Engineer: Here is the starting design, an antibody Fv against a tetratricopeptide repeat protein from Bacteroidota.

Target: MSSRLEKLQAFLQENPTDAFLIFALAKEFEKTGDQSRAAAQYEKLVREIPDYVGTYYHFGKLLESMGQAEQAIQMYQAGMEIAKTQGDQHAFSELAGAKLGLTDD

Starting design: VH: QVQLVQSGAEVKKPGSSVKVSCKASGYSFSDSLIHWVRQAPGQGLEWMGIILVMQGLTYYNQRFKGRVTITADESTSTAYMELSSLRSEDTAVYYCARLDIPYGTLLYWGQGTLVTVSS VL: DIVMTQTPLSLSVTPGQPASISCRSSQSLVVIGGINLLHWYLQKPGQSPQLLIYKASNRASGVPDRFSGSGSGTDFTLKISRVEAEDVGVYYCMQNLNSRLTFGQGTKLEIK

The two are predicted to dock like this:
């Protein structure tokens, strides 16, 4: 386990429900090539902290890279609703663009 | 001894940008969670955002999203906060602060940087 | 955002008398393990905020024992058993449950 992973886990011991830190852990797993552990962290975010809008774009991109385009589209759609509720136009546009790239067939 | 030393006071015109620096010493900078907090004259404390230095990962208060950019330079152990499209209501003292794992909260604070926005 | 509401917003206290400041959050600040992610800061005139109480009830290093914190969930209290001249400043409660920090409005403490 890298020292970066150990430090992130130490931060999460102090606040195990911190969406920003859970997201950071997921990204670190992606960086080290552990797609299944990265997905598990994103799934935790979707399940437990669904209003953390950053999850949906990044999990969608991970799902695309794992060959799961239908699940990626579902993440982008869910994220667009969250971004709309929060008035986050930038996140909405980013998610909409990602979704469009997959639905053109 | 952990220290956060910020850049000096600035006077800016509306519509311009400001970039405040926060130089860290006395600890491993790469392991830092650094927050930026501002305080308008006579007002309370307002959180602006956070950076996780090891990843360059940031998270911003929605009130500032699109105008605030937080970065870090590990080679100089320095974090930066840039606020663009300045308005008079952005006149404030800007603080950087570092999270301490044993305390679980902001223990180390910079001295503050006054940014005055006036025509 | 988690809204933090402090009362009172201003206190004027005779030296040697107690003071009490209340902080209420719009949602529970308890995490797994029973820990409350609620912290108290003092900002003395012309200074940066300094940590007084962390995790609801723990005094930071160097903080006098006349300061105490209590509460859980959504309701928290900072008490000063005997106010001294050096206690002048603005007291803030703050939560960091999800890295999005929010502060109470502040309570200004003055000496009568």
């Amino acid at each position: 386990m890298s020292s970066r992973l150990e430090k992130l886990q130490a931060f999460l011991q102090e606040n195990p429900t911190d969406a920003f830190l859970i997201f950071a852990l997921a990204k670190e797993f992606e960086k080290t090539g552990d797609q299944s552990r990265a997905a598990a962290q994103y799934e935790k975010l979707v399940r437990e902290i669904p209003d953390y809008v950053g999850t949906y774009y990044h999990f969608g991109k991970l799902l695309e890279s794992m060959g799961q385009a239908e699940q990626a589209i579902q993440m982008y759609q869910a994220g667009m609703e969250i971004a709309k509720t929060q008035g986050d136009q930038h996140a909405f546009s980013e998610l909409a663009g990602a979704k469009l790239g997959l639905t053109d067939d | 001894q952990v220290q956060l030393v910020q850049s000096g006071a600035e006077v800016k015109k509306p519509g311009s940008s400001v970039k405040v620096s926060c130089k860290a010493s006395g600890y491993s900078f790469s392991d830092s969670l650094i927050h930026w907090v501002r305080q308008a004259p006579g007002q309370g404390l307002e959180w602006m955002g956070i950076i996780l230095v090891m990843q360059g990962l940031t998270y911003y208060n929605q009130r500032f999203k699109g105008r605030v950019t937080i970065t870090a330079d590990e080679s100089t152990s320095t974090a930066y906060m840039e606020l663009s499209s300045l308005r008079s209501e952005d006149t404030a003292v800007y603080y950087c602060a570092r999270l301490d794992i044993p305390y679980g909260t902001l223990l180390y604070w910079g001295q503050g940087t006054l940014v005055t926005v006036s025509s | 955002d988690i809204v933090m509401t402090q009362t009172p917003l201003s206190l004027s206290v005779t030296p040697g008398q107690p003071a009490s400041i209340s902080c209420r959050s719009s949602q529970s600040l308890v995490v797994i393990g029973g820990i409350n992610l609620l912290h108290w800061y003092l900002q003395k005139p012309g200074q940066s905020p300094q940590l007084l109480i962390y995790k609801a009830s723990n005094r930071a290093s160097g903080v006098p024992d006349r300061f105490s914190g209590s509460g859980s969930g959504t309701d928290f209290t900072l008490k000063i058993s005997r106010v001294e001249a050096e206690d002048v400043g603005v007291y803030y409660c703050m939560q960091n449950l999800n890295s999005r920090l929010t502060f109470g409005q502040g309570t200004k403490l003055e000496i009568k």

How does it sit on the target?

Analyst: The structures are computed, and so is every verdict on whether a swap helps, harms or leaves binding alone; none is measured. Residues are numbered sequentially along each chain, without an antibody numbering scheme.

The heavy chain covers a largely nonpolar patch on the target's helices. Heavy Ile50, Leu52, Leu57 and Tyr59, all in CDR-H2, gather around target Phe20, while heavy Leu33, Leu99 and Ile101 meet target Phe11. Heavy Met54 lies against target Arg4, Lys7 and Leu8, and heavy Gln55 reaches target Ala24 and Glu28. The light chain's contacts are more polar, including a salt bridge to target Glu14 and hydrogen bonds to target Asn15 and Asp18.

Engineer: Call the best design so far the template, and compare each trial with it. What comes of light serine 99 to methionine, in CDR-L3?

Analyst: The swap is predicted to impair binding. Serine hydrogen bonds to target Asp18 through both backbone and side chain, and rests against target Phe20. Methionine is longer and lacks the hydroxyl, which may account for the loss, but the variant cannot be placed reliably, so its contacts are unknown.

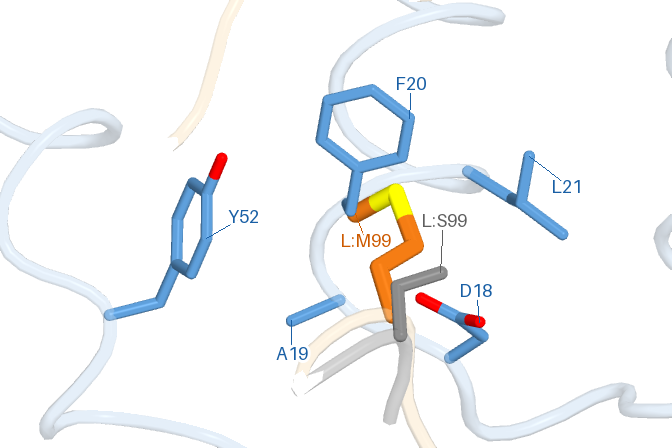
Light serine 99 to methionine, laid onto the earlier pose, with the old side chain gray, the new one orange, and target residues including Asp18 and Phe20 blue. Throughout, dashed lines are the polar contacts of just the one model drawn; the text follows the consensus of the predictions, so the two can differ.

Engineer: And next door, light asparagine 98 to alanine?

Analyst: The predicted effect is negative. Asparagine only grazes target Asn15 and Asp18, and the alanine variant has no dependable pose. Such faint contacts do not explain the result.

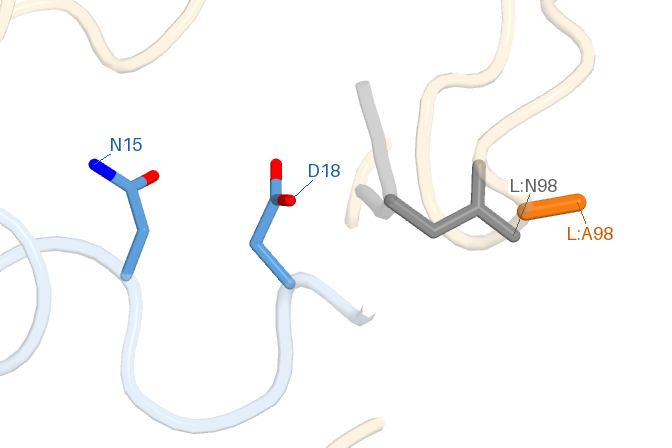
Light asparagine 98 to alanine, with target Asn15 and Asp18.

Engineer: What about heavy leucine 52 to phenylalanine, in CDR-H2?

Analyst: It is predicted to impair binding, so the starting design remains the template. Leucine belongs to the cluster around target Phe20. A rigid ring may be too bulky among those neighbours, though the variant's placement is too uncertain to show it.

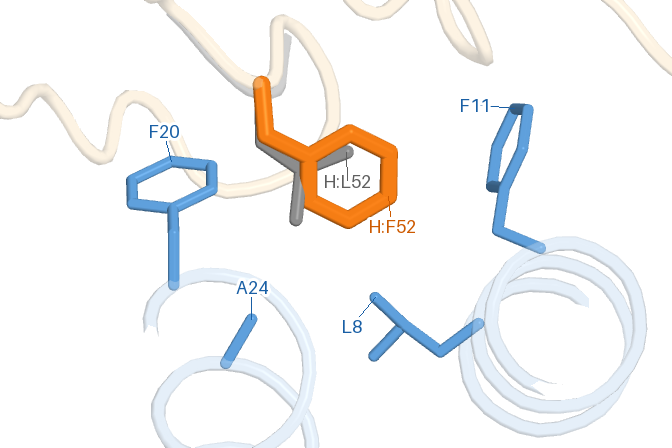
Heavy leucine 52 to phenylalanine, with target Leu8, Phe11, Phe20 and Ala24.

Engineer: How does heavy methionine 54 to phenylalanine fare, in the same loop?

Analyst: This swap is predicted to improve binding and enters the template. Methionine touches target Arg4, Lys7 and Leu8, with a backbone hydrogen bond to Arg4. Phenylalanine keeps just the packing against Arg4 and Leu8. Elsewhere, light Leu37 leaves target Asn15, and light Ser99 loses its backbone bond to target Asp18. A flat ring may suit the leucine and the arginine's hydrocarbon stem, but the contacts alone do not explain the gain.

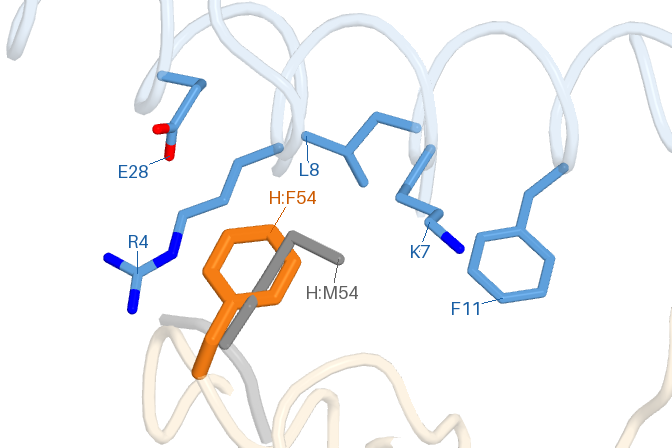
Heavy methionine 54 to phenylalanine, with target Arg4, Lys7, Leu8 and Phe11.

Engineer: And its neighbour, heavy glutamine 55 to methionine?

Analyst: The predicted effect is strongly positive. Glutamine lies on target Ala24 and hydrogen bonds to that residue's backbone and to target Glu28. Methionine gives up those bonds and settles against target Ala24 and Lys27. Polar groups pay to shed water at an interface, so a nonpolar chain may be the better bargain here. The template now carries heavy Phe54 and Met55.

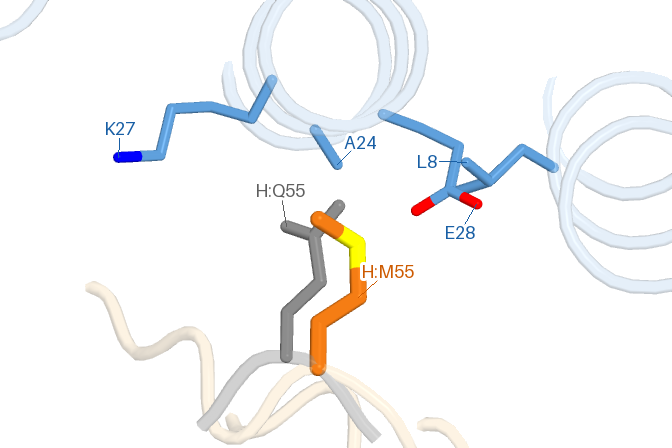
Heavy glutamine 55 to methionine, with target Leu8, Ala24, Lys27 and Glu28.

Engineer: In CDR-H3, what does heavy proline 102 to glutamate do?

Analyst: It is predicted to impair binding severely. Proline just brushes target Glu14, and glutamate finds no lasting partner. The light chain regains contacts with target Asn15 and Asp18 but loses a backbone bond to target Thr17. Proline may be holding the loop in shape, and a negative charge near Glu14 could also be unwelcome. Proline stays.

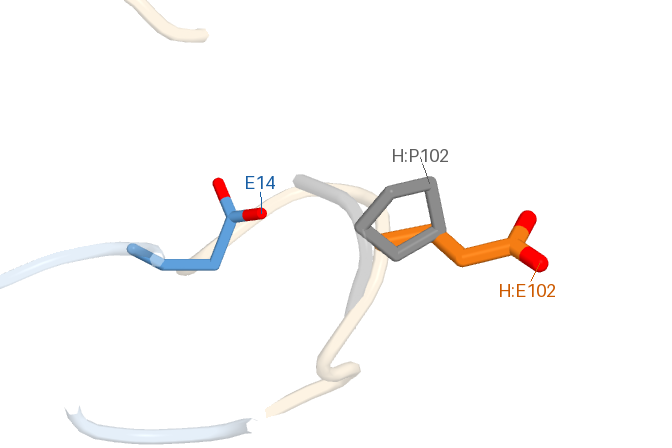
Heavy proline 102 to glutamate, with target Glu14.

Engineer: What happens with heavy methionine 55 to glutamate?

Analyst: Here the predicted effect is strongly negative. Packing against target Ala24 and Lys27 gives way to a salt bridge with target Lys31, but the new carboxylate also sits close to target Glu28. Repulsion and lost nonpolar contact probably outweigh the bridge.

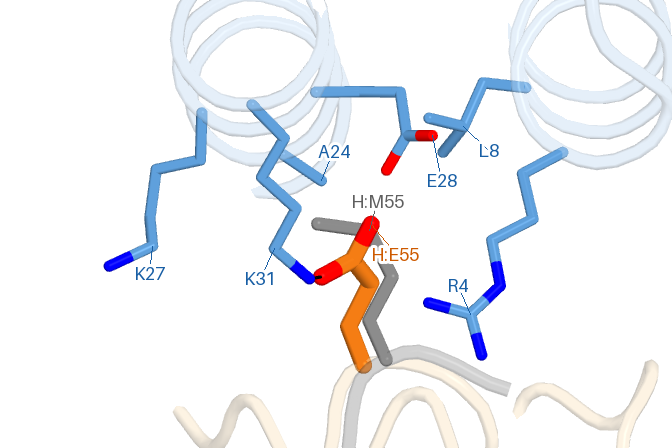
Heavy methionine 55 to glutamate, with target Ala24, Lys27, Glu28 and Lys31.

Engineer: How about light asparagine 98 to arginine?

Analyst: That is predicted to impair binding. In this template asparagine skims target Thr17 and Asp18, and arginine merely skims target Thr17 and Ile49. Heavy Met55 also loses touch with target Lys27. The long, charged side chain gains no salt bridge, so it may bring costs with little return.

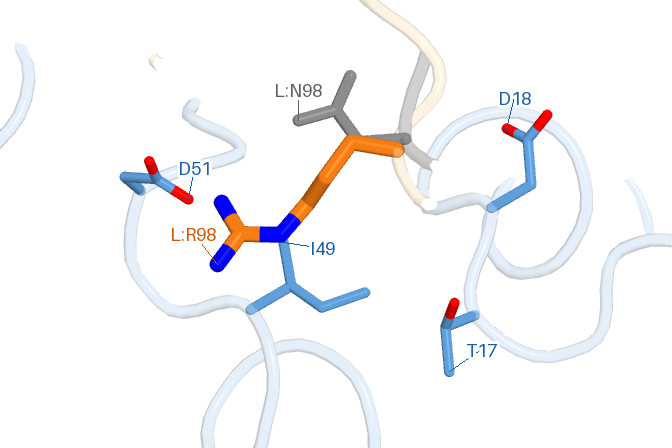
Light asparagine 98 to arginine, with target Thr17, Asp18, Ile49 and Asp51.

Engineer: And light lysine 55 to arginine, in CDR-L2?

Analyst: The predicted effect is negative, and lysine is kept. Either residue forms a salt bridge with target Glu14, and the variant even adds a hydrogen bond from light Ser99 to target Asp18. The contacts leave this loss unexplained; keeping the charge is evidently no guarantee.

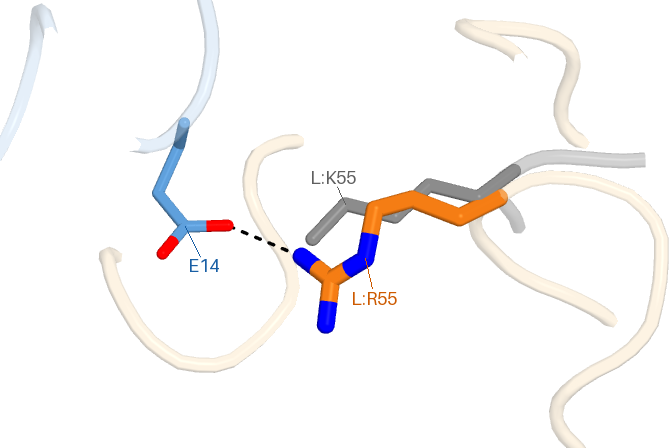
Light lysine 55 to arginine, with target Glu14.

Engineer: What does the trial of heavy methionine 55 to histidine show?

Analyst: Histidine is predicted to impair binding greatly. Methionine lies along target Ala24 and Lys27, whereas no trustworthy arrangement emerges for the variant. A stiffer, more polar ring plausibly fits that surface less well.

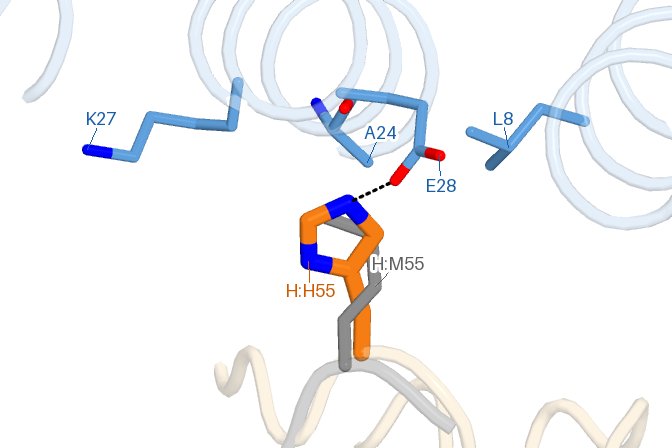
Heavy methionine 55 to histidine, with target Leu8, Ala24, Lys27 and Glu28.

Engineer: What about heavy isoleucine 101 to glycine, in CDR-H3?

Analyst: The swap has a negative predicted effect. Isoleucine covers target Ala10, Phe11 and Glu14, while glycine holds no steady contact. Heavy Leu33 picks up target Phe20, but heavy Phe54 loses target Leu8. Removing the side chain probably costs useful packing and may loosen the loop. The template is unchanged.

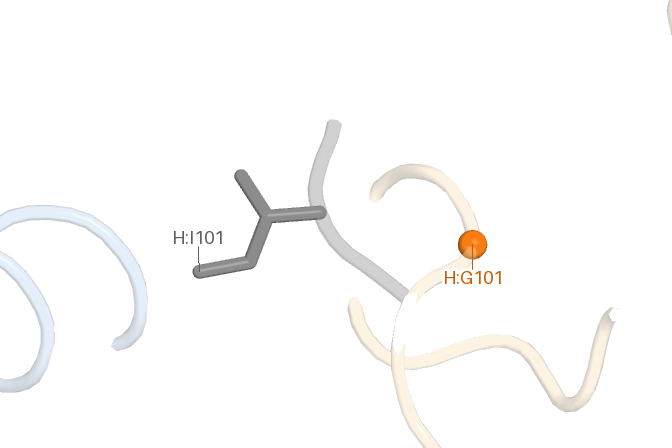
Heavy isoleucine 101 to glycine, with the old binder laid onto the new pose and no target residue near enough to draw.

Engineer: And heavy leucine 99 to lysine, also in CDR-H3?

Analyst: It is predicted to improve binding, and heavy Lys99 joins the template. Leucine leans on target Phe11, whereas lysine forms a salt bridge with target Asp18. The surrounding contacts rearrange: heavy Asp31 and Phe54 now meet target Phe11, and heavy Leu33 trades that ring for target Phe20. Heavy Met55 loses target Lys27, and heavy Ile101 loses target Ala10. The likely benefit is a new charge pair while other residues keep Phe11 covered.

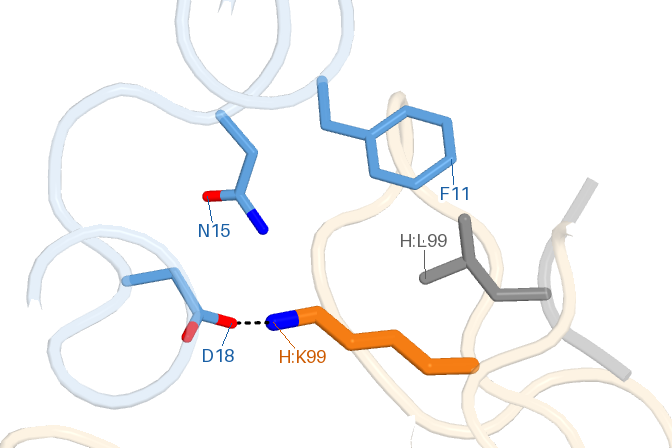
Heavy leucine 99 to lysine, with target Phe11, Asn15 and Asp18.

Engineer: On that template, how does heavy methionine 55 to phenylalanine do?

Analyst: The predicted effect is large and negative. Methionine now contacts target Leu8 and Ala24, and phenylalanine contacts target Ala24 and Lys27. Across the interface, light Asn98 parts from target Asp51, and light Ser99 loses a hydrogen bond to the backbone of target Phe20. Taken with glutamine, glutamate and histidine, this suggests the position needs a side chain that is slender and flexible as well as nonpolar.

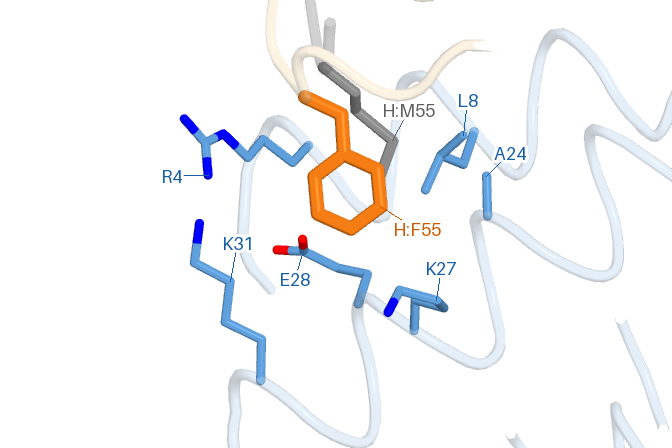
Heavy methionine 55 to phenylalanine, with target Leu8, Ala24, Lys27 and Glu28.

Engineer: What of heavy phenylalanine 54 to leucine?

Analyst: Leucine is predicted to impair binding. In this template the ring spans target Arg4, Lys7, Leu8 and Phe11, and the residue's backbone bonds to Arg4. Leucine keeps that bond and the contacts with Arg4 and Lys7 but misses Leu8 and Phe11, while heavy Met55 gains contact with target Glu28. Since phenylalanine also outdoes methionine here, its broad aromatic face seems to matter, and it stays.

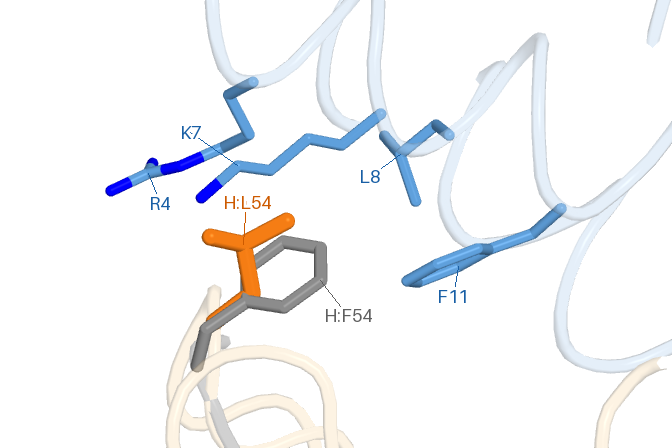
Heavy phenylalanine 54 to leucine, with target Arg4, Lys7, Leu8 and Phe11.

Engineer: And heavy glycine 104 to isoleucine, in CDR-H3?

Analyst: This is predicted to impair binding by a wide margin. Glycine hardly reaches target Asn15. Isoleucine presses against target Phe11 and Glu14, and the binder shifts. Heavy Leu33 and Lys99 gain target Phe11, and heavy Ile101 gains target Ala10, but heavy Asp31 and Phe54 lose Phe11, and Phe54 also loses its backbone bond to target Arg4. The added bulk appears to push the binder out of a better seat.

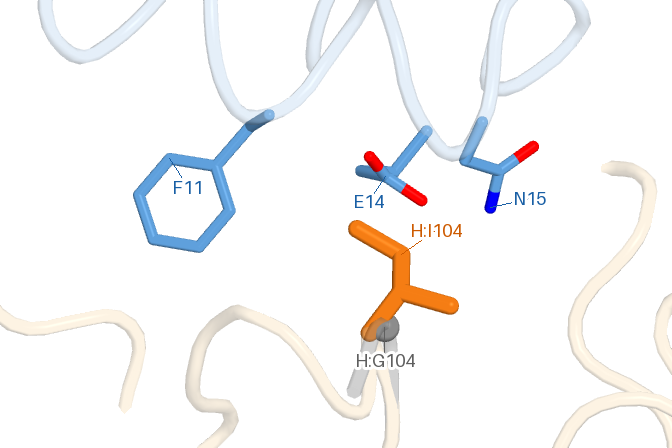
Heavy glycine 104 to isoleucine, with the old binder laid onto the new pose, beside target Phe11, Glu14 and Asn15.

Engineer: Which design comes out best overall?

Analyst: The one with heavy methionine 54 to phenylalanine, heavy glutamine 55 to methionine and heavy leucine 99 to lysine, and an unchanged light chain. Together these swaps are predicted to improve binding greatly over the start, and the interface is modelled with confidence.

Final design: VH: QVQLVQSGAEVKKPGSSVKVSCKASGYSFSDSLIHWVRQAPGQGLEWMGIILVFMGLTYYNQRFKGRVTITADESTSTAYMELSSLRSEDTAVYYCARKDIPYGTLLYWGQGTLVTVSS VL: DIVMTQTPLSLSVTPGQPASISCRSSQSLVVIGGINLLHWYLQKPGQSPQLLIYKASNRASGVPDRFSGSGSGTDFTLKISRVEAEDVGVYYCMQNLNSRLTFGQGTKLEIK

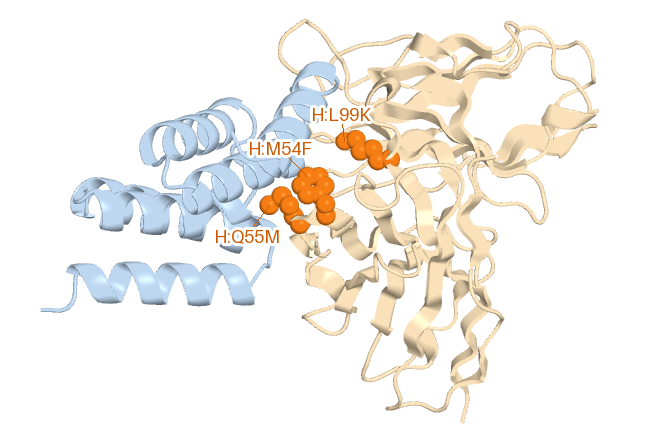
The whole final complex, with the target pale blue, the binder pale orange and the side chains that differ from the start as orange spheres.

Engineer: So what does this target want from a binder?

Analyst: The predictions favor nonpolar cover for its helices, bordered by matched polar contacts. Heavy Leu33, Ile50, Leu52, Leu57 and Tyr59 surround target Phe20, though only Leu52 is varied in these trials. Heavy 54 does best with an aromatic ring reaching target Leu8 and Phe11, heavy 55 with a flexible, nonpolar methionine over target Ala24, and heavy 101 with a nonpolar side chain on target Phe11. Lysines suit heavy 99 and light 55, opposite target Asp18 and Glu14 respectively. Small polar residues suit light 98 and 99, where asparagine ends up hydrogen bonded to target Asp51 and serine to the backbone of target Phe20.

The predictions argue against rings or polar groups at heavy 55, especially an acid beside target Glu28, and against phenylalanine at heavy 52 or arginine at light 55 or 98. They also favor keeping heavy Pro102 and Gly104, which scarcely contact the target but whose replacement by glutamate and isoleucine, respectively, carries a large predicted cost.